# Side-chain swaps in a nanobody against a Vibrio cholerae response regulator

The starting design was a nanobody modelled against a response regulator transcription factor from Vibrio cholerae, possibly a single domain of it.

Target: MKIMIVEDDRIQATSLKLKLRQLGLDDVILAENGFAALELCNKVGIDLMFCDIRMRQFDGISFFTKIT

Starting design: EVQLVESGGGVVQPGGSLRLSCVASRIDVSRYSTAWYRQTPGNQRDWLATIIAYGDKVYADSVKGRFTVSRDNAKNTVYLQMNSLRPEDTALYYCRDVKYGYWGQGTLVTVSS

The predicted pose of the binder on its target:
Amino acid sequence: MKIMIVEDDRIQATSLKLKLRQLGLDDVILAENGFAALELCNKVGIDLMFCDIRMRQFDGISFFTKIT
Amino acid sequence: EVQLVESGGGVVQPGGSLRLSCVASRIDVSRYSTAWYRQTPGNQRDWLATIIAYGDKVYADSVKGRFTVSRDNAKNTVYLQMNSLRPEDTALYYCRDVKYGYWGQGTLVTVSS
Repeated sequence: MKIMIVEDDRIQATSLKLKLRQLGLDDVILAENGFAALELCNKVGIDLMFCDIRMRQFDGISFFTKIT
Repeated sequence: EVQLVESGGGVVQPGGSLRLSCVASRIDVSRYSTAWYRQTPGNQRDWLATIIAYGDKVYADSVKGRFTVSRDNAKNTVYLQMNSLRPEDTALYYCRDVKYGYWGQGTLVTVSS
């Protein structure tokens, strides 16, 4: 299961990655903004995406429709 | 405006290796993602690899295990190490700034005996 975290705060992004790892979810990609997230989600298969609400405001429906 | 300058292309035999460099100006490669693409005549640019600001590295299946992306933040430079090169890897190679969408001029890689 490949997970993407979209978060412009490095500390919050890495903290969530660590929490997911503690739950046994190790295949996690961090993206620093929506441009990086959109570029990669068109290139690789992402099963689940955690987005900062502010990032979701830019293209939230488009992100979710592209994950499956 | 962002400027990207690729270098390190050349002619190499099949099975050989090359390291490409992408020197960035007016953008910080430690804060924003950088991607590598390549293009053959008459085709769209193909994505190869991305090094994410936070350090993650993501590869296209076609190059996974042969290519490695890395960066040197002190030199504001991103690298593409290409191993086990094949004739199919012959292309013009570009780095791309993901945030603003700027491209470099490209560096030519030719894999031929």

Numbering runs sequentially along each chain, without an antibody scheme. Every structure and binding effect here, however believable, was computed rather than measured.

The nanobody's CDR2 lay across the target's Ile29, Leu30 and Glu32 and reached Arg10, while CDR1 also met Glu32. CDR3 and the framework covered the target helix carrying Ala36, Glu39, Leu40 and Lys43. Each design was built on the running best and compared with it, and only improvements were carried forward. Swapped residues are always the binder's, and their partners the target's.

## Serine 33 to arginine, lysine 99 to methionine

Ser33 in CDR1 hydrogen-bonded to the target's Glu32 through backbone and side chain, while Lys99 in CDR3 grazed Asn33 and Phe35. As a result of these swaps, much predicted affinity was lost. No reliable pose emerged, perhaps because arginine crowded a snug polar site.

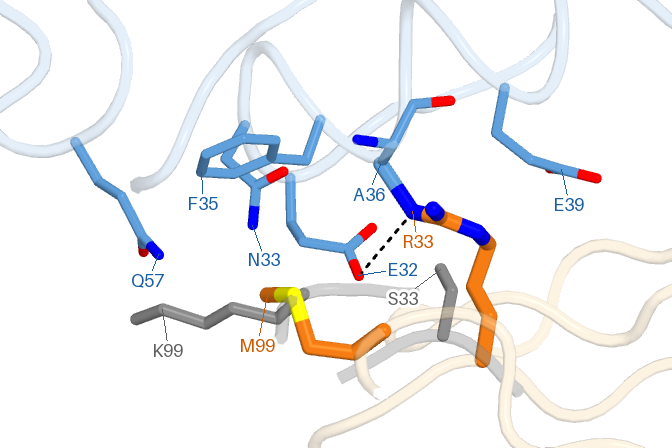
Serine 33 to arginine and lysine 99 to methionine near target Glu32, Asn33 and Phe35, with old side chains gray, new ones orange and target residues blue. Here and below, any dashes link polar atoms that lie close in one sampled model; some don't hold up in repeat predictions, and the text doesn't count them.

## Tyrosine 54 to phenylalanine, aspartate 56 to threonine, lysine 99 to leucine

In CDR2, Tyr54 hydrogen-bonded to the Glu7 backbone and rested against Arg10, Ala13, Leu30 and Glu32. Asp56 paired with Lys17 and bonded to the Leu30 backbone; Lys99 was peripheral. In this model, the swaps appeared to leave the binder worse at binding. Its placement was uncertain, though losing the ring's hydroxyl may have contributed.

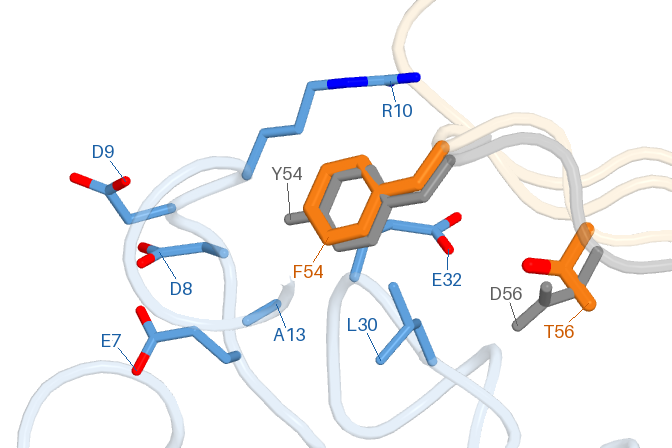
Tyrosine 54 to phenylalanine and aspartate 56 to threonine near target Glu7, Arg10 and Leu30.

## Tyrosine 54 to aspartate, arginine 96 to histidine

Tyr54 lay between Arg10 and Leu30, and Arg96 in CDR3 brushed Glu39. According to the prediction, this variant bound worse than the running best. It found no convincing pose. Aspartate plausibly offered too little surface and put negative charge near Glu7 and Glu32.

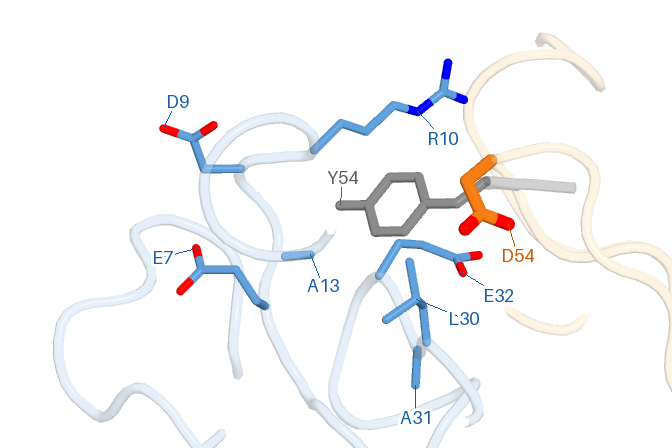
Tyrosine 54 to aspartate near target Glu7, Arg10 and Glu32.

## Tyrosine 54 to histidine, valine 98 to tyrosine

Tyr54 bonded to the Glu7 backbone, and Val98 in CDR3 leaned on Ala36 and Glu39. The predicted binding verdict on this pair: improved, making it the running best.

His54 hydrogen-bonded to Arg10 and lay against it and Leu30. Tyr98 made a backbone hydrogen bond to Asn33 and covered Phe35, Ala36, Glu39 and Leu40, while the binder's Arg96 settled against Phe35. Broader helix coverage may have outweighed the loss of Asp56's bond to Leu30 and some framework packing, but neither swap was tested alone.

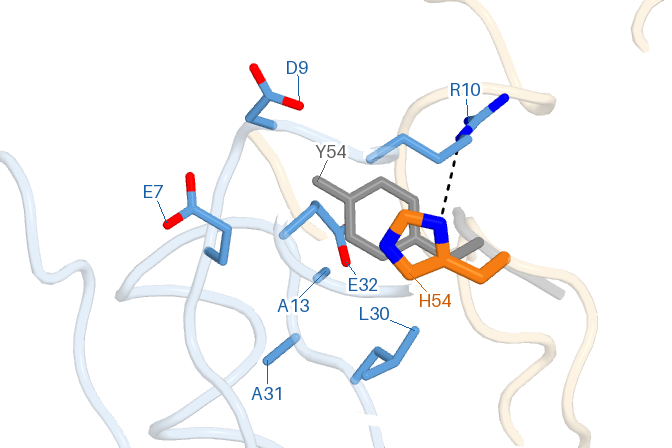
Tyrosine 54 to histidine near target Glu7, Arg10 and Leu30.

## Tyrosine 32 to histidine, isoleucine 52 to threonine, aspartate 56 to serine

The binder's Tyr32 skimmed the target's Glu32 and Asn33. Ile52 in CDR2 touched Leu40, and Asp56 formed a salt bridge with Lys17. With these swaps, predicted affinity was gained, and the design became the running best.

His32 stayed marginal. Thr52 and Ser56 both hydrogen-bonded to the Leu30 backbone, packing against Leu30 and Ile29 respectively. Small hydroxyl side chains seemed to suit this exposed strand, even at the cost of the salt bridge and the binder's Tyr37 bond to Glu39.

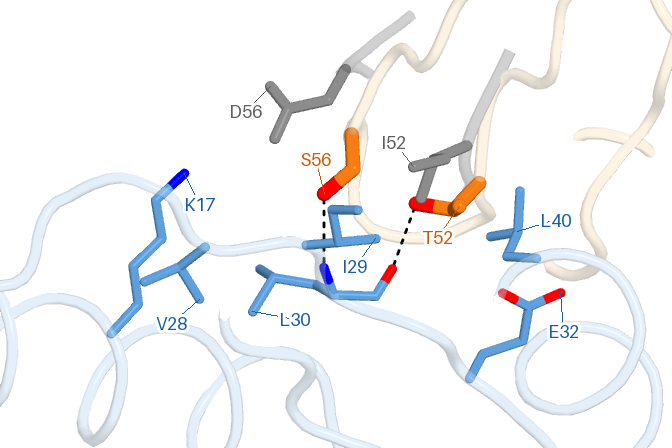
Isoleucine 52 to threonine and aspartate 56 to serine near target Lys17, Ile29 and Leu30.

## Arginine 31 to threonine, tyrosine 98 to leucine, tyrosine 100 to aspartate

Arg31 and Tyr100 only brushed Glu32 and Phe35 respectively, whereas Tyr98 spanned Phe35, Ala36 and Glu39. The modelled binder appeared far worse at binding after these swaps. Thr31 remained marginal, Asp100 made no lasting contact, and Leu98 held only Glu39. Arg96 also lost its packing on Phe35, so reduced helix coverage was the likeliest cause.

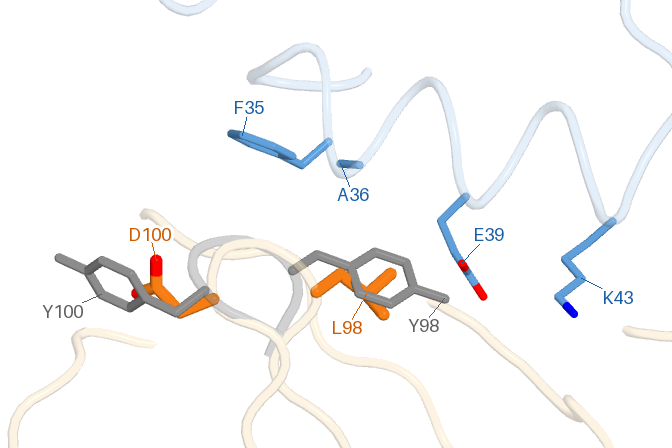
Tyrosine 98 to leucine and tyrosine 100 to aspartate near target Phe35 and Glu39.

## Serine 33 to isoleucine, threonine 50 to valine, glycine 101 to methionine

Ser33 bonded to Glu32, Thr50 rested on Leu40, and Gly101 just reached Phe35. The variant was predicted to bind far worse than the running best. No dependable pose formed; one possible reason was isoleucine's lack of a hydroxyl for Glu32.

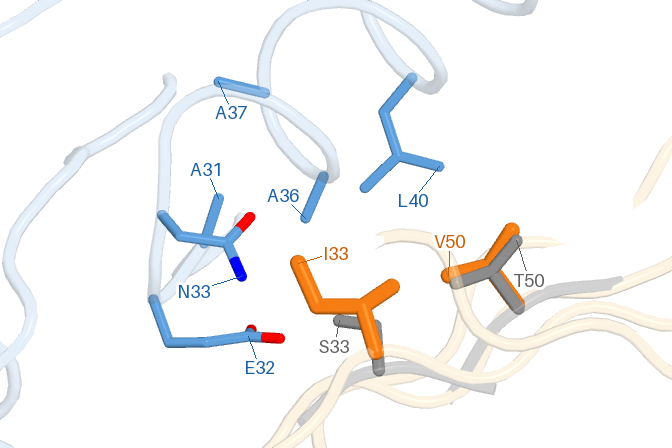
Serine 33 to isoleucine and threonine 50 to valine, overlaid on the earlier pose near target Glu32 and Leu40.

## Threonine 52 to serine

Thr52 both hydrogen-bonded to Leu30 and packed against it. The computed binding verdict: greatly worsened. Ser52 kept the bond but lost the packing, suggesting that threonine's methyl group mattered.

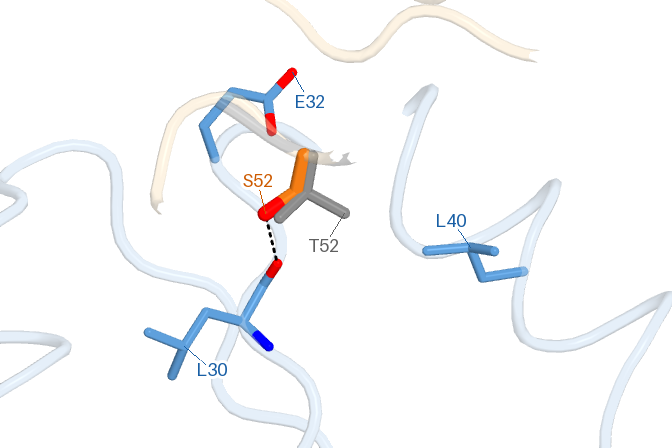
Threonine 52 to serine near target Leu30 and Leu40.

## Lysine 57 to leucine

Lys57 in CDR2 had no persistent target contact. As a result of this swap, predicted affinity rose, giving a new running best. Leu57 made no persistent contact either, so the interface did not explain the gain.

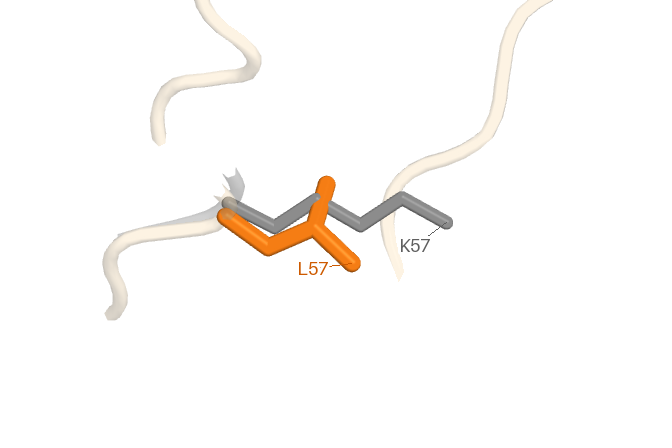
Lysine 57 to leucine, with no target residue close enough to be drawn.

## Arginine 31 to lysine, tyrosine 98 to alanine

Arg31 grazed Glu32, while Tyr98 covered the helix and bonded to Asn33. In this model, the pair left the binder much worse at binding. Lys31 was equally marginal, but Ala98 scarcely reached the helix, and Arg96 again lost Phe35. The missing ring probably accounted for the decline.

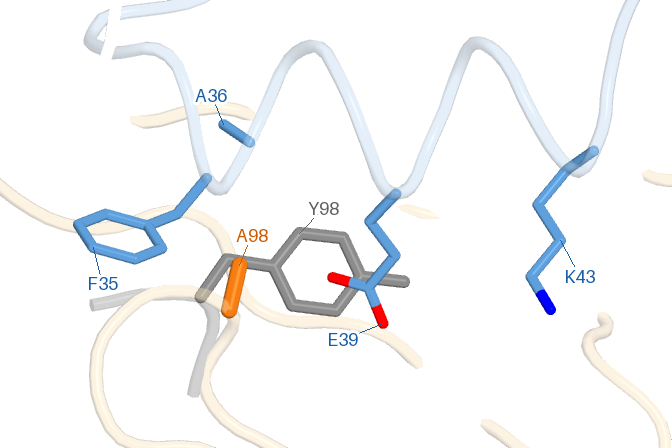
Tyrosine 98 to alanine near target Phe35, Ala36 and Glu39.

## Serine 33 to asparagine, alanine 53 to asparagine, serine 56 to lysine

Ser33 held Glu32, Ala53 in CDR2 made backbone hydrogen bonds to Arg10 and Glu32, and Ser56 met Ile29 and Leu30. According to the prediction, the variant bound far worse than the running best. Its pose was unresolved, possibly because three close-fitting residues had grown at once.

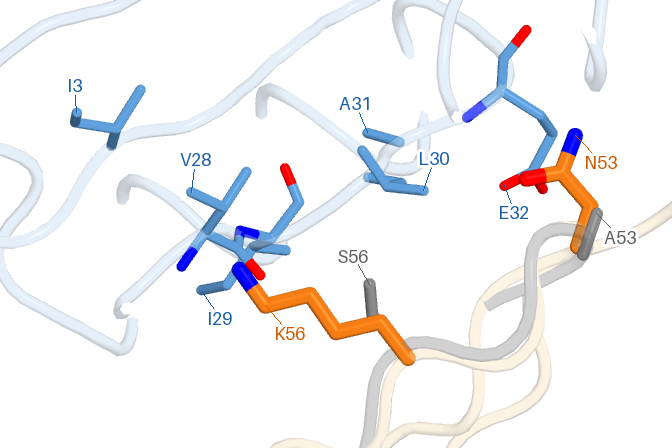
Serine 56 to lysine and alanine 53 to asparagine, overlaid on the earlier pose near target Ile29, Leu30 and Glu32.

## Serine 56 to alanine, arginine 96 to lysine

Ser56 bonded to the Leu30 backbone, and Arg96 combined a Glu39 salt bridge with packing on Phe35. The predicted verdict on binding: sharply worsened. Ala56 kept its Ile29 contact without the hydrogen bond, and Lys96 kept the salt bridge without the packing. Either the hydroxyl or arginine's flat guanidinium group may have been missed.

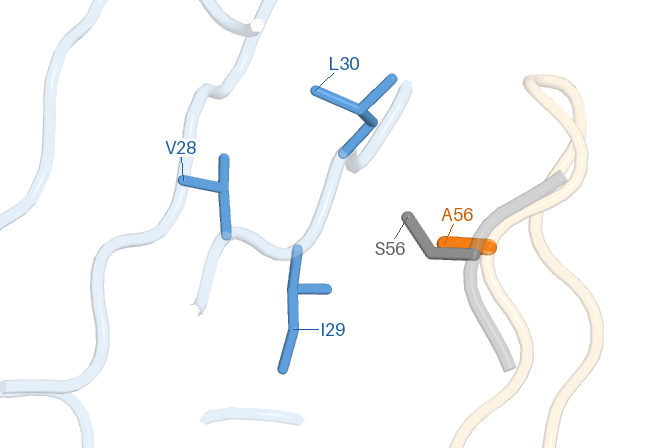
Serine 56 to alanine near target Ile29 and Leu30.

## Alanine 53 to glutamate, serine 56 to proline, tyrosine 98 to tryptophan

Ala53 sat against Glu32, Ser56 along the strand, and Tyr98 over the helix. These swaps cost a great deal of predicted affinity. The model could not place the binder reliably. Glutamate may have repelled Glu32, or proline distorted CDR2, so tryptophan could not be judged separately.

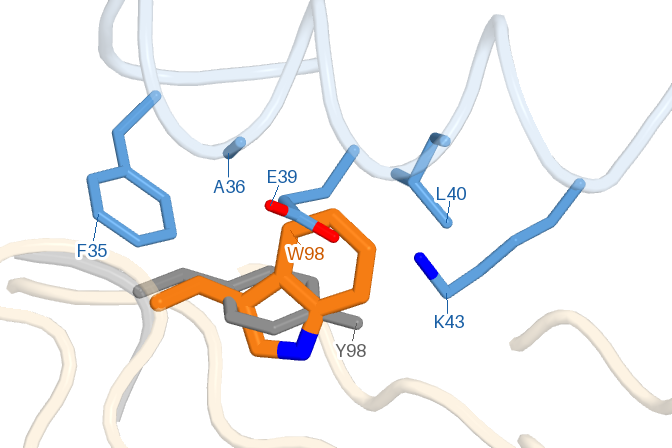
Tyrosine 98 to tryptophan, overlaid on the earlier pose near target Phe35, Ala36 and Glu39.

## Threonine 52 to methionine

Thr52 supplied a hydrogen bond and packing at Leu30. In the model, methionine appeared to make the binder far worse at binding. Met52 reached Ile29, Ala31 and Leu40, and a few contacts arose elsewhere. However, positions 52 and 56 both lost their Leu30 bonds, and Ala53 its bond to Glu32. The longer chain probably pushed CDR2 off the strand.

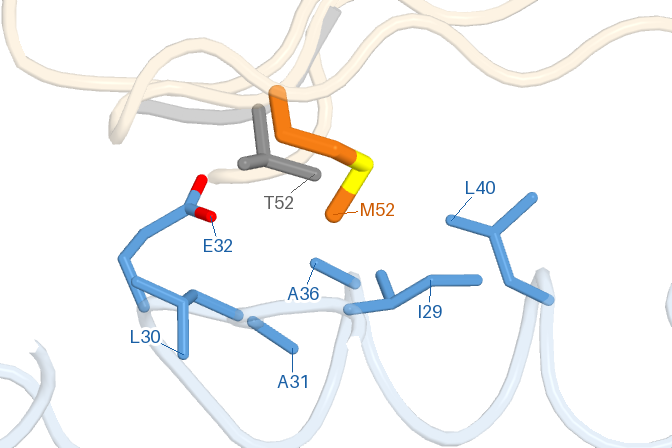
Threonine 52 to methionine near target Ile29, Leu30, Ala31 and Leu40.

## Arginine 96 to valine, glycine 101 to proline

Arg96 engaged Phe35 and Glu39, while Gly101 lightly touched Phe35. This variant was predicted to bind much worse than the running best. No trustworthy pose resulted. Valine could not form the salt bridge, and proline may have strained CDR3.

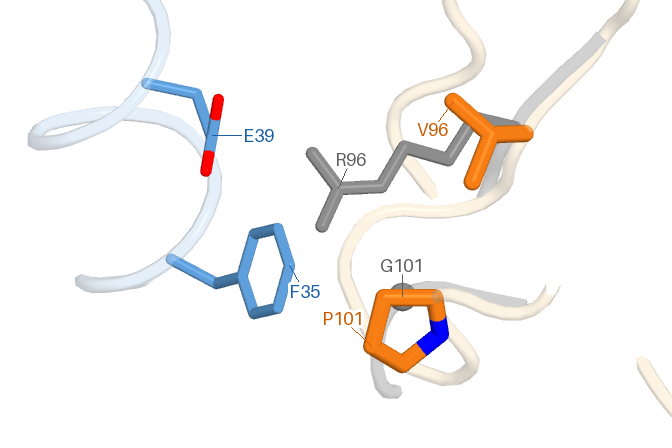
Arginine 96 to valine and glycine 101 to proline, overlaid on the earlier pose near target Phe35 and Glu39.

## Serine 33 to arginine

Ser33 still bonded to Glu32 through backbone and side chain. The computed verdict for this lone swap: binding greatly worsened. The pose became uncertain despite arginine's complementary charge, suggesting too little room.

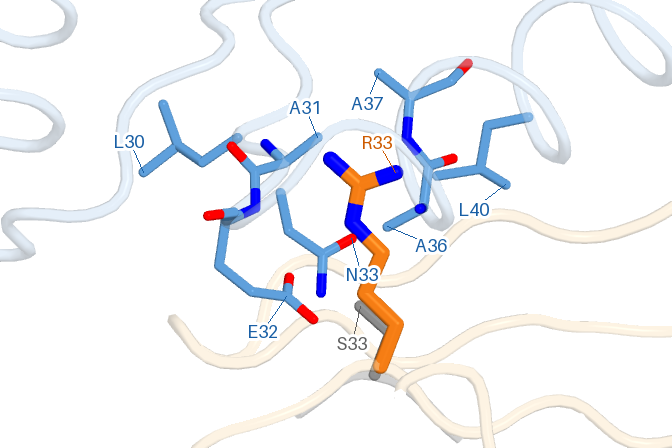
Serine 33 to arginine, overlaid on the earlier pose near target Glu32, Asn33 and Ala36.

## Serine 33 to aspartate, serine 56 to threonine, tyrosine 100 to arginine

Ser33 held Glu32, Ser56 held Leu30, and Tyr100 skimmed Phe35. As a result of these swaps, predicted affinity fell steeply. With no settled pose, repulsion between the binder's Asp33 and the target's Glu32 remained only a plausible explanation.

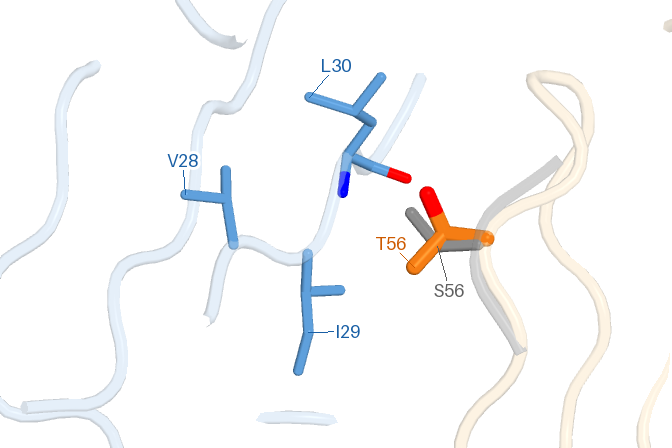
Serine 56 to threonine, overlaid on the earlier pose near target Ile29 and Leu30.

## The overall best design

The best design carried His32, Thr52, His54, Ser56, Leu57 and Tyr98. It was predicted to bind far better than the start, with a confidently modelled interface.

Final design: EVQLVESGGGVVQPGGSLRLSCVASRIDVSRHSTAWYRQTPGNQRDWLATITAHGSLVYADSVKGRFTVSRDNAKNTVYLQMNSLRPEDTALYYCRDYKYGYWGQGTLVTVSS

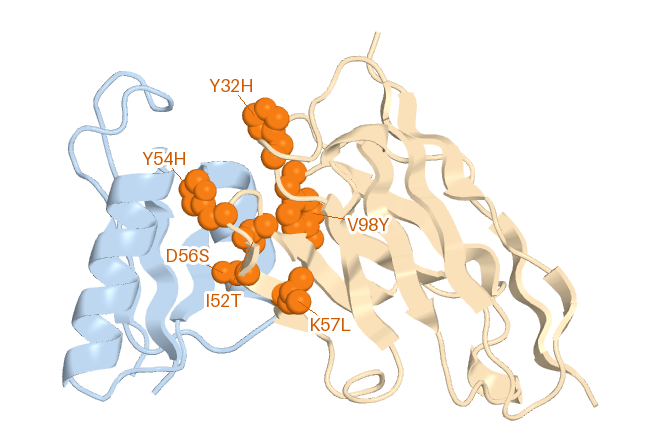
The whole final complex, with the target pale blue, the binder pale orange and side chains that differ from the start as orange spheres.

## What the predictions favored for this target

Along the target's Ile29 to Glu32 stretch, the predictions favored small hydrogen-bonding binder residues: Ser33 for Glu32, Thr52 with both hydroxyl and methyl for Leu30, and Ser56 for the Leu30 backbone. Beside them sat compact Ala53 and a polar ring, His54, which in the final model bonded to the Glu7 backbone and lay against Arg10.

On the helix, they favored Tyr98 across Phe35, Ala36 and Glu39, with Arg96 providing both charge and packing. The binder's Tyr37, Trp47, Thr50 and Val58 covered the target's Leu40, Lys43 and Val44. Leu57 was favored for reasons unknown.

The clearest things to avoid were arginine at binder position 33 and serine or methionine at 52, each tested alone. Combined swaps also argued against shrinking 98, replacing Arg96, removing the hydroxyl at 56, or placing acidic side chains near the target's Glu32.